# Editing a nanobody against a Fontibacillus TPR protein

The starting design is a nanobody whose three binding loops, CDR1 to CDR3, sit against a mostly helical face of a TPR repeat-containing protein from Fontibacillus. All structures and binding outcomes here are computed, not measured.

Target: MTREELIAQLDAWHEEDEFQQIVDEINLIPTSFIDDELAVHLGRALNNLGRYKEALKWFLKIDEEGRNNPLWHFRVGYAYYYLDQNEEAAQEFEIAHQMDPEDEDTLTFLEWSRNEAAAQPEDN

Starting design: QVQLVESGGGLVQTGGSLRLSCAASGRTDSIGLIGWFRQAPGKEREFVSSIEWKKGPTFYANSVKGRFTISRDNAKNTVYLQMNSLKAEDTAVYYCAAPKGFSSKYYDEDAYDYWGQGTQVTVSS

Numbering runs sequentially along each chain, without an antibody scheme; residues are the binder's unless marked as the target's. CDR1 reaches target Asp17, CDR2 covers target Tyr52, Tyr81, Tyr82 and Trp112, and CDR3 meets target Asp17, Asp105, Thr108, Phe109 and Trp112. Each step is compared with the working design, the best so far.

## Step 1: aspartate 29 to glutamate, serine 30 to aspartate, serine 103 to glycine

Q: Asp29 and Ser30 graze target Asn48, and Ser103 grazes target Asp105. Should these edits be avoided?

A: Yes, predicted binding drops. No reliable pose emerges; added negative charge near target Asp17 may be unwelcome.

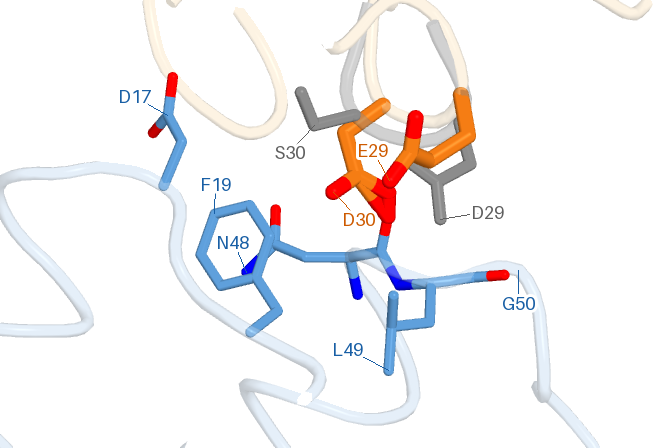
Serine 30 to aspartate and aspartate 29 to glutamate near target Asp17 and Asn48, with old side chains gray, new ones orange and target residues blue. Each close-up shows one of several predicted models, with close polar atoms joined by dashes; the text goes by what most predictions agree on, which may be fewer bonds.

## Step 2: arginine 27 to serine, lysine 55 to isoleucine, serine 104 to threonine

Q: Arg27 hydrogen-bonds to target Asp17's backbone, Lys55 pairs with target Asp84, and Ser104 hydrogen-bonds to target Asp105. Assuming these edits, is binding predicted to drop?

A: Yes, it is predicted to drop. The pose is uncertain, but isoleucine cannot supply lysine's salt bridge, which may contribute.

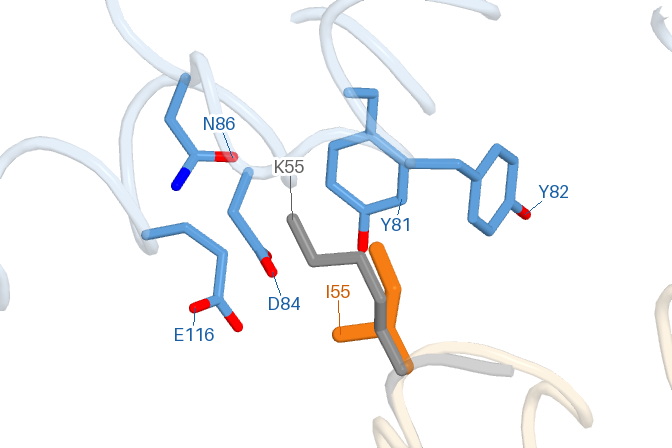
Lysine 55 to isoleucine, laid onto the earlier pose, near target Asp84.

## Step 3: proline 99 to asparagine

Q: Pro99 makes no lasting target contact. How does this edit look for binding?

A: Unremarkable: predicted binding is about unchanged, and the edit is set aside. Asn99 also stays off the target, although Lys100 gains a salt bridge to target Asp17.

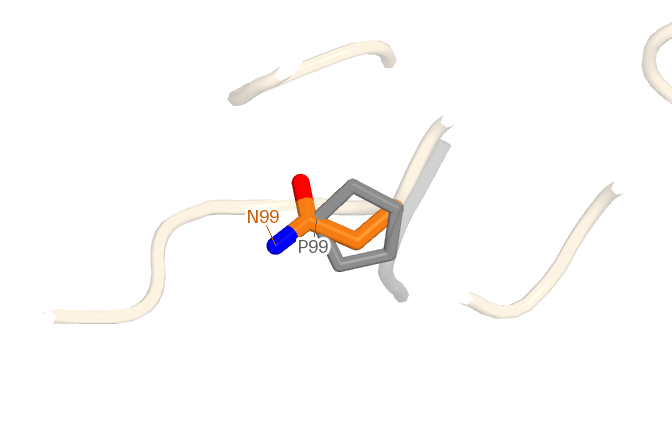
Proline 99 to asparagine, with no target residue nearby.

## Step 4: phenylalanine 59 to arginine, proline 99 to asparagine, glycine 101 to tyrosine

Q: Phe59 rests against target Trp112; Pro99 and Gly101 lack lasting contacts. Does this variant become less sticky?

A: No, it is predicted to be stickier and becomes the working design. Arg59 forms a salt bridge with target Glu111, Tyr101 lies against target Asp17 and Phe19, and Lys100 pairs with target Asp17, while Ser104 leaves target Thr108. Charge pairing and added packing may both help.

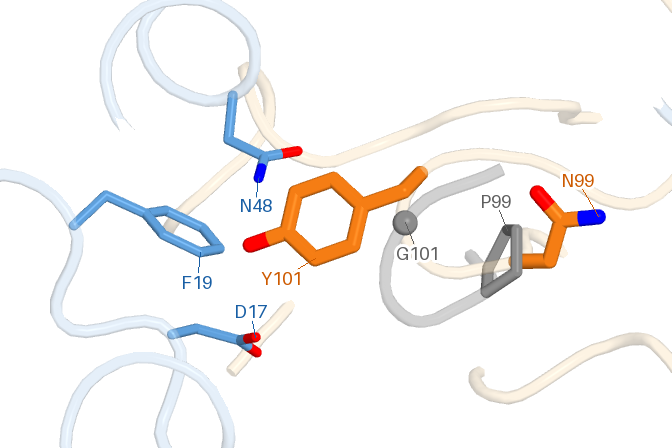
Glycine 101 to tyrosine and proline 99 to asparagine, with target Asp17 and Phe19.

## Step 5: serine 30 to leucine

Q: Ser30 has no regular target partner. Would you expect this edit to destabilise the complex?

A: No, the modelled complex is greatly stabilised, and the edit is kept. Leu30 settles against target Asp17, and Ser104 gains a hydrogen bond to target Glu104. Leucine probably covers surface that serine cannot reach.

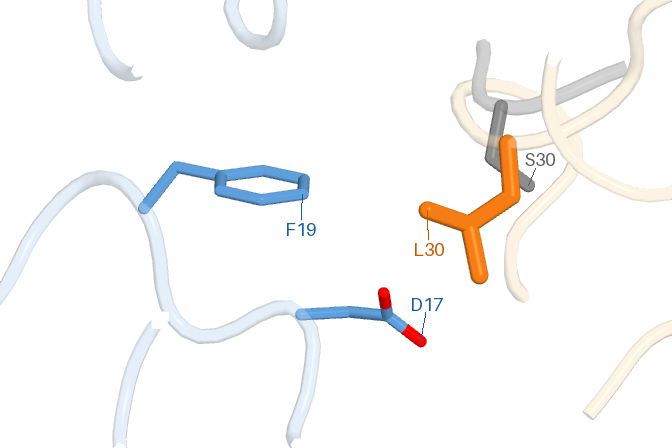
Serine 30 to leucine beside target Asp17 and Phe19.

## Step 6: proline 57 to tyrosine

Q: Pro57 sits against target Trp112. Does this variant improve binding?

A: No, it is a large predicted regression, with no dependable pose. Proline's compact, rigid ring may fit here in a way tyrosine cannot.

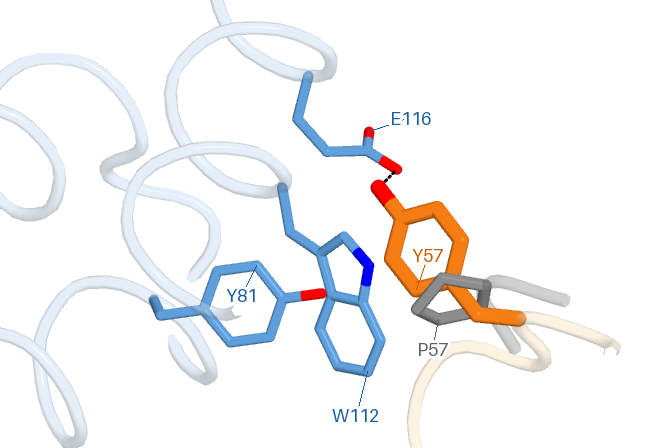
Proline 57 to tyrosine near target Tyr81 and Trp112.

## Step 7: proline 57 to lysine, tyrosine 101 to aspartate, phenylalanine 102 to tyrosine

Q: Pro57 and Phe102 touch target Trp112, and Tyr101 now hydrogen-bonds to target Asp17. Should these edits be avoided?

A: Yes, predicted binding drops sharply. The pose is unresolved; losing proline and placing an acid near target Asp17 are plausible causes.

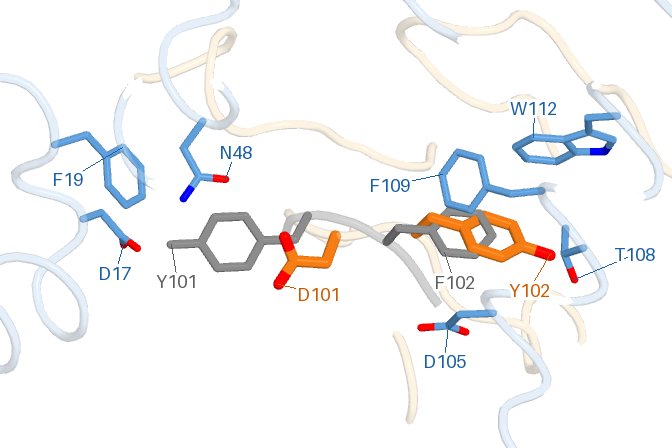
Phenylalanine 102 to tyrosine and tyrosine 101 to aspartate on the earlier pose, with target Asp17 and Trp112.

## Step 8: glutamate 52 to isoleucine, proline 57 to arginine, tyrosine 101 to phenylalanine

Q: Glu52 hydrogen-bonds to target Tyr82 and Tyr101 to target Asp17, while Pro57 touches target Trp112. With these edits, is binding predicted to drop?

A: Yes, a steep fall is predicted, without a clear pose. Both hydrogen-bonding groups and the proline ring disappear, and any could matter.

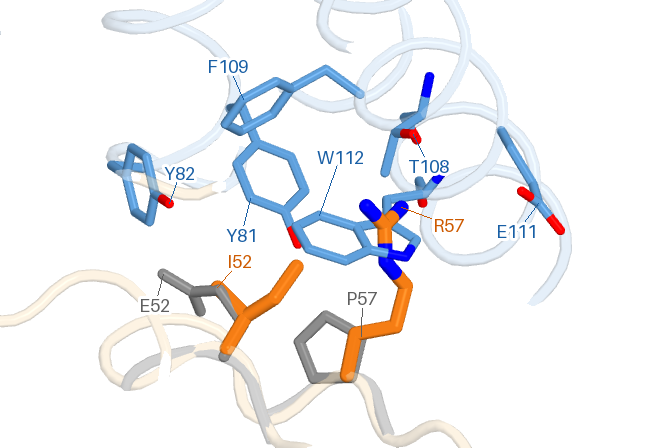
Proline 57 to arginine and glutamate 52 to isoleucine on the earlier pose, near target Tyr82 and Trp112.

## Step 9: leucine 30 to aspartate, tyrosine 101 to leucine, serine 104 to aspartate

Q: Leu30 and Tyr101 meet target Asp17; Ser104 hydrogen-bonds to target Glu104 and Asp105. How do these edits look?

A: Very poor: predicted binding deteriorates greatly. No pose is trustworthy, but both new aspartates would face acids, suggesting repulsion.

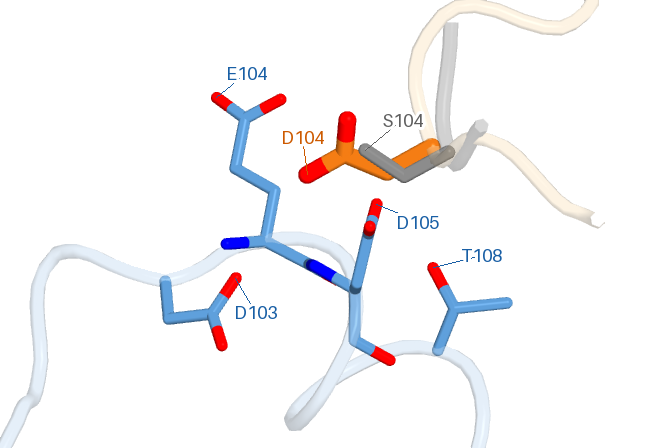
Serine 104 to aspartate on the earlier pose, beside target Glu104 and Asp105.

## Step 10: tyrosine 101 to glutamate

Q: Tyr101 contacts target Asp17 and Phe19. Does this edit make the binder less sticky?

A: Yes, it is predicted to be less sticky. Glu101 holds no lasting contact, and Lys100 loses its packing against target Asp17. Lost ring contact and like-charge repulsion are likely reasons.

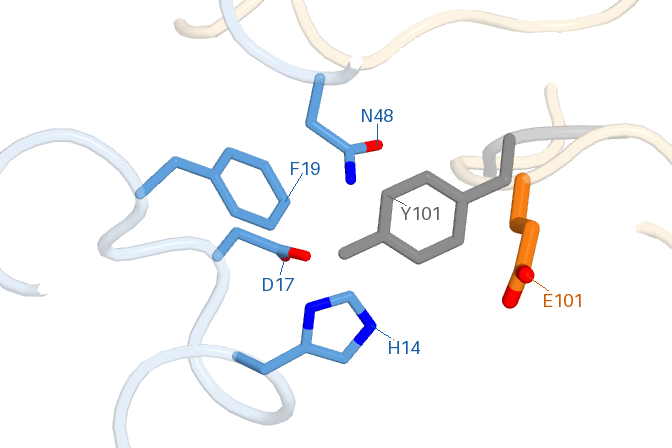
Tyrosine 101 to glutamate near target Asp17 and Phe19.

## Step 11: lysine 55 to isoleucine, proline 57 to leucine, phenylalanine 102 to glutamine

Q: Lys55 pairs with target Asp84, while Pro57 and Phe102 lean on target Trp112. Would you expect these edits to destabilise the complex?

A: Yes, severe destabilisation is predicted, leaving the pose unsettled. Losing a salt bridge and aromatic packing together could explain it.

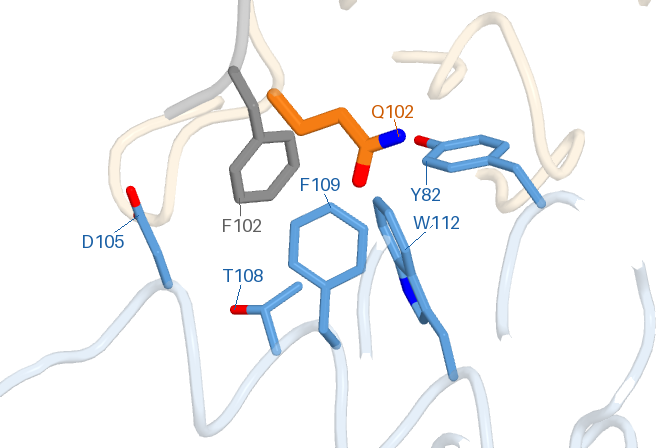
Phenylalanine 102 to glutamine on the earlier pose, near target Phe109 and Trp112.

## Step 12: leucine 30 to phenylalanine, serine 103 to asparagine, serine 104 to aspartate

Q: Leu30 touches target Asp17; Ser103 brushes target Asp105, and Ser104 hydrogen-bonds to it. Is this variant an improvement?

A: No, predicted binding regresses badly, with no reliable pose. Asp104 again would face target acids, though the bulkier replacements may also interfere.

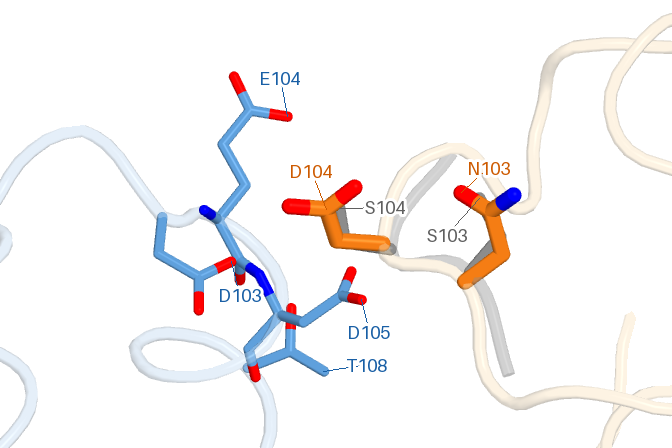
Serine 104 to aspartate and serine 103 to asparagine on the earlier pose, near target Asp105.

## Step 13: isoleucine 34 to valine, serine 104 to alanine, alanine 111 to lysine

Q: Ser104 hydrogen-bonds to target Glu104 and Asp105; Ile34 and Ala111 lack lasting contacts. Should these edits be avoided?

A: No, they boost predicted binding and join the working design. Ala104 still touches target Glu104 and keeps the backbone hydrogen bond to target Asp105, so the hydroxyl appears dispensable. Val34 and Lys111 stay off the target, and the contacts do not explain the gain.

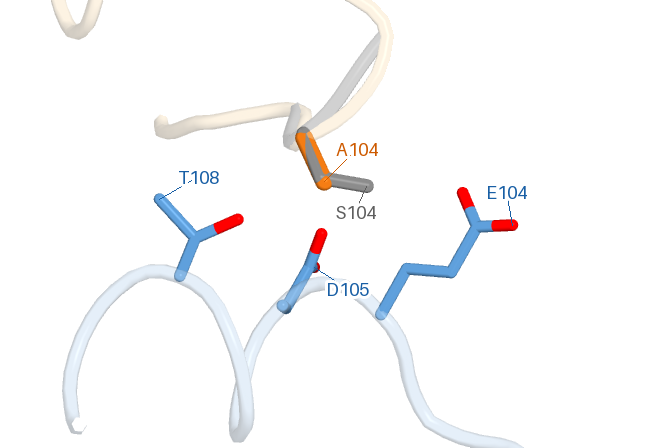
Serine 104 to alanine beside target Glu104 and Asp105.

## Step 14: arginine 27 to lysine, lysine 55 to glycine, serine 103 to threonine

Q: Arg27 bonds to target Asp17's backbone, Lys55 engages target Tyr81, Tyr82, Asp84 and Asn86, and Ser103 grazes target Asp105. With these edits, is binding predicted to drop?

A: Yes, it is predicted to plunge. The pose is uncertain, but glycine presumably forfeits lysine's network.

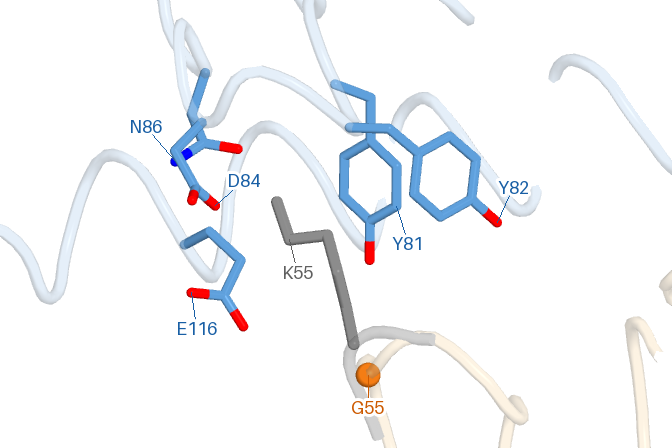
Lysine 55 to glycine on the earlier pose, near target Asp84 and Asn86.

## Step 15: arginine 59 to phenylalanine, tyrosine 101 to glutamate, alanine 104 to serine

Q: Arg59 pairs with target Glu111, Tyr101 meets target Asp17 and Phe19, and Ala104 meets target Glu104 and Asp105. How do these edits look?

A: Very poor: predicted binding deteriorates sharply. Phe59 regains target Trp112 and Ser104 its side-chain bond to target Asp105, but Glu101 finds no partner and Phe102 leaves target Asp105. The lost salt bridge and tyrosine probably outweigh what returns.

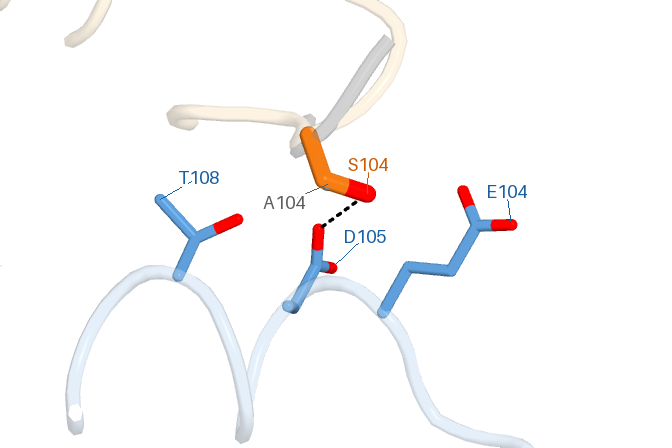
Alanine 104 to serine beside target Glu104 and Asp105.

## Step 16: leucine 30 to isoleucine, proline 57 to glycine, lysine 105 to arginine

Q: Leu30 touches target Asp17, Pro57 touches target Trp112, and Lys105 skims target Glu104. Does this variant become less sticky?

A: Yes, it is predicted to be far less sticky. The binder shifts and gains contacts, including a salt bridge from Arg105 to target Glu15. However, Ile30 disengages, Gly57 only grazes the target, and Arg27 and Glu52 lose their hydrogen bonds. Glycine's flexibility may contribute.

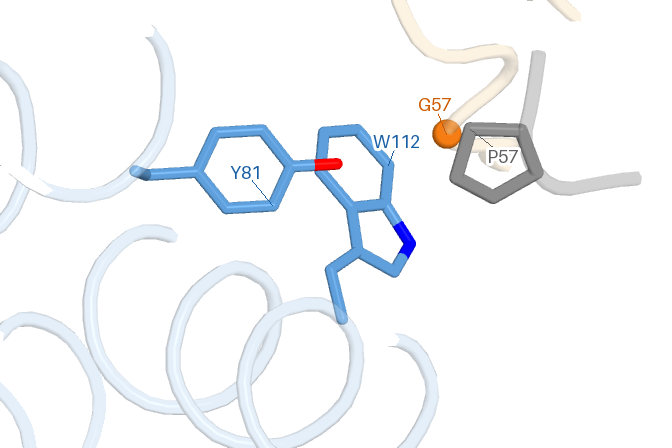
Proline 57 to glycine near target Tyr81 and Trp112.

## Step 17: leucine 30 to isoleucine, lysine 100 to arginine, phenylalanine 102 to methionine

Q: Leu30 and Lys100 contact target Asp17; Phe102 lies against target Asp105, Thr108, Phe109 and Trp112. Would you expect these edits to destabilise the complex?

A: Yes, strong destabilisation is predicted. Ile30 and Met102 retain the same partners, and Arg100 keeps the salt bridge while losing its packing. These contacts hardly explain so large a fall.

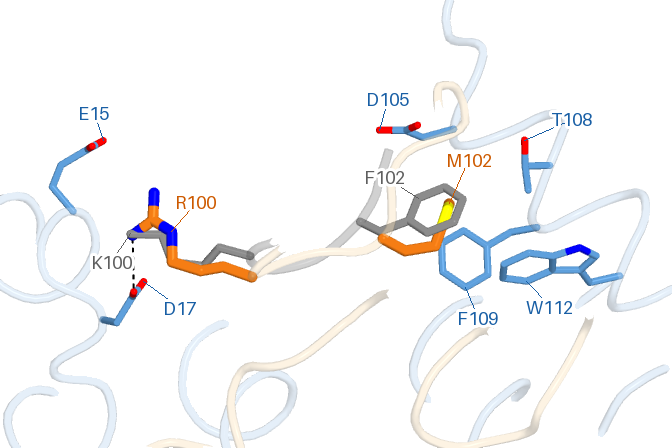
Phenylalanine 102 to methionine and lysine 100 to arginine, with target Asp17 and Trp112.

## What this target wants from a binder

The best design comes from step 13 and is predicted to bind far better than the start, with a confidently modelled interface. It carries Leu30, Val34, Arg59, Asn99, Tyr101, Ala104 and Lys111.

Final design: QVQLVESGGGLVQTGGSLRLSCAASGRTDLIGLVGWFRQAPGKEREFVSSIEWKKGPTRYANSVKGRFTISRDNAKNTVYLQMNSLKAEDTAVYYCAANKYFSAKYYDEDKYDYWGQGTQVTVSS

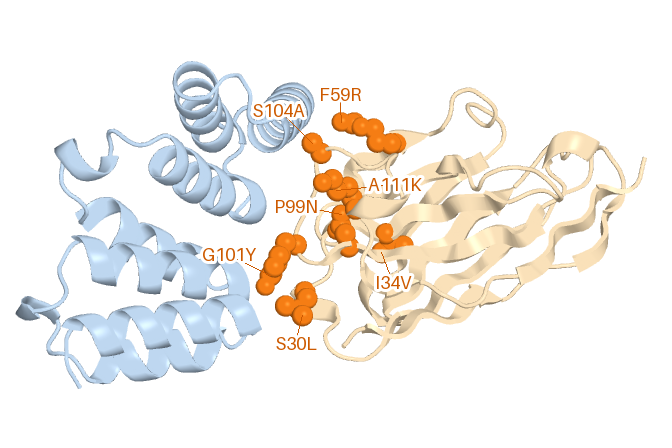
The final complex, target pale blue and binder pale orange, with changed side chains as orange spheres.

The predictions favor positive side chains opposite the target's acids: Lys55 at target Asp84, Arg59 at target Glu111 and Lys100 at target Asp17. Arg27, Glu52 and Lys54 add hydrogen bonds, while a small, neutral residue at position 104 offers its backbone to target Asp105.

They also favor well-fitted packing: leucine at 30 and tyrosine at 101 around target Asp17, with compact Pro57 and aromatic Phe102 against target Trp112. Single edits support the choices at 30, 57 and 101; the rest are inferred from contacts or combined edits.

The predictions argue against acids at 30, 101 or 104, against replacing Pro57, and against removing Lys55. Even conservative edits, made together, can preserve most contacts yet greatly weaken predicted binding.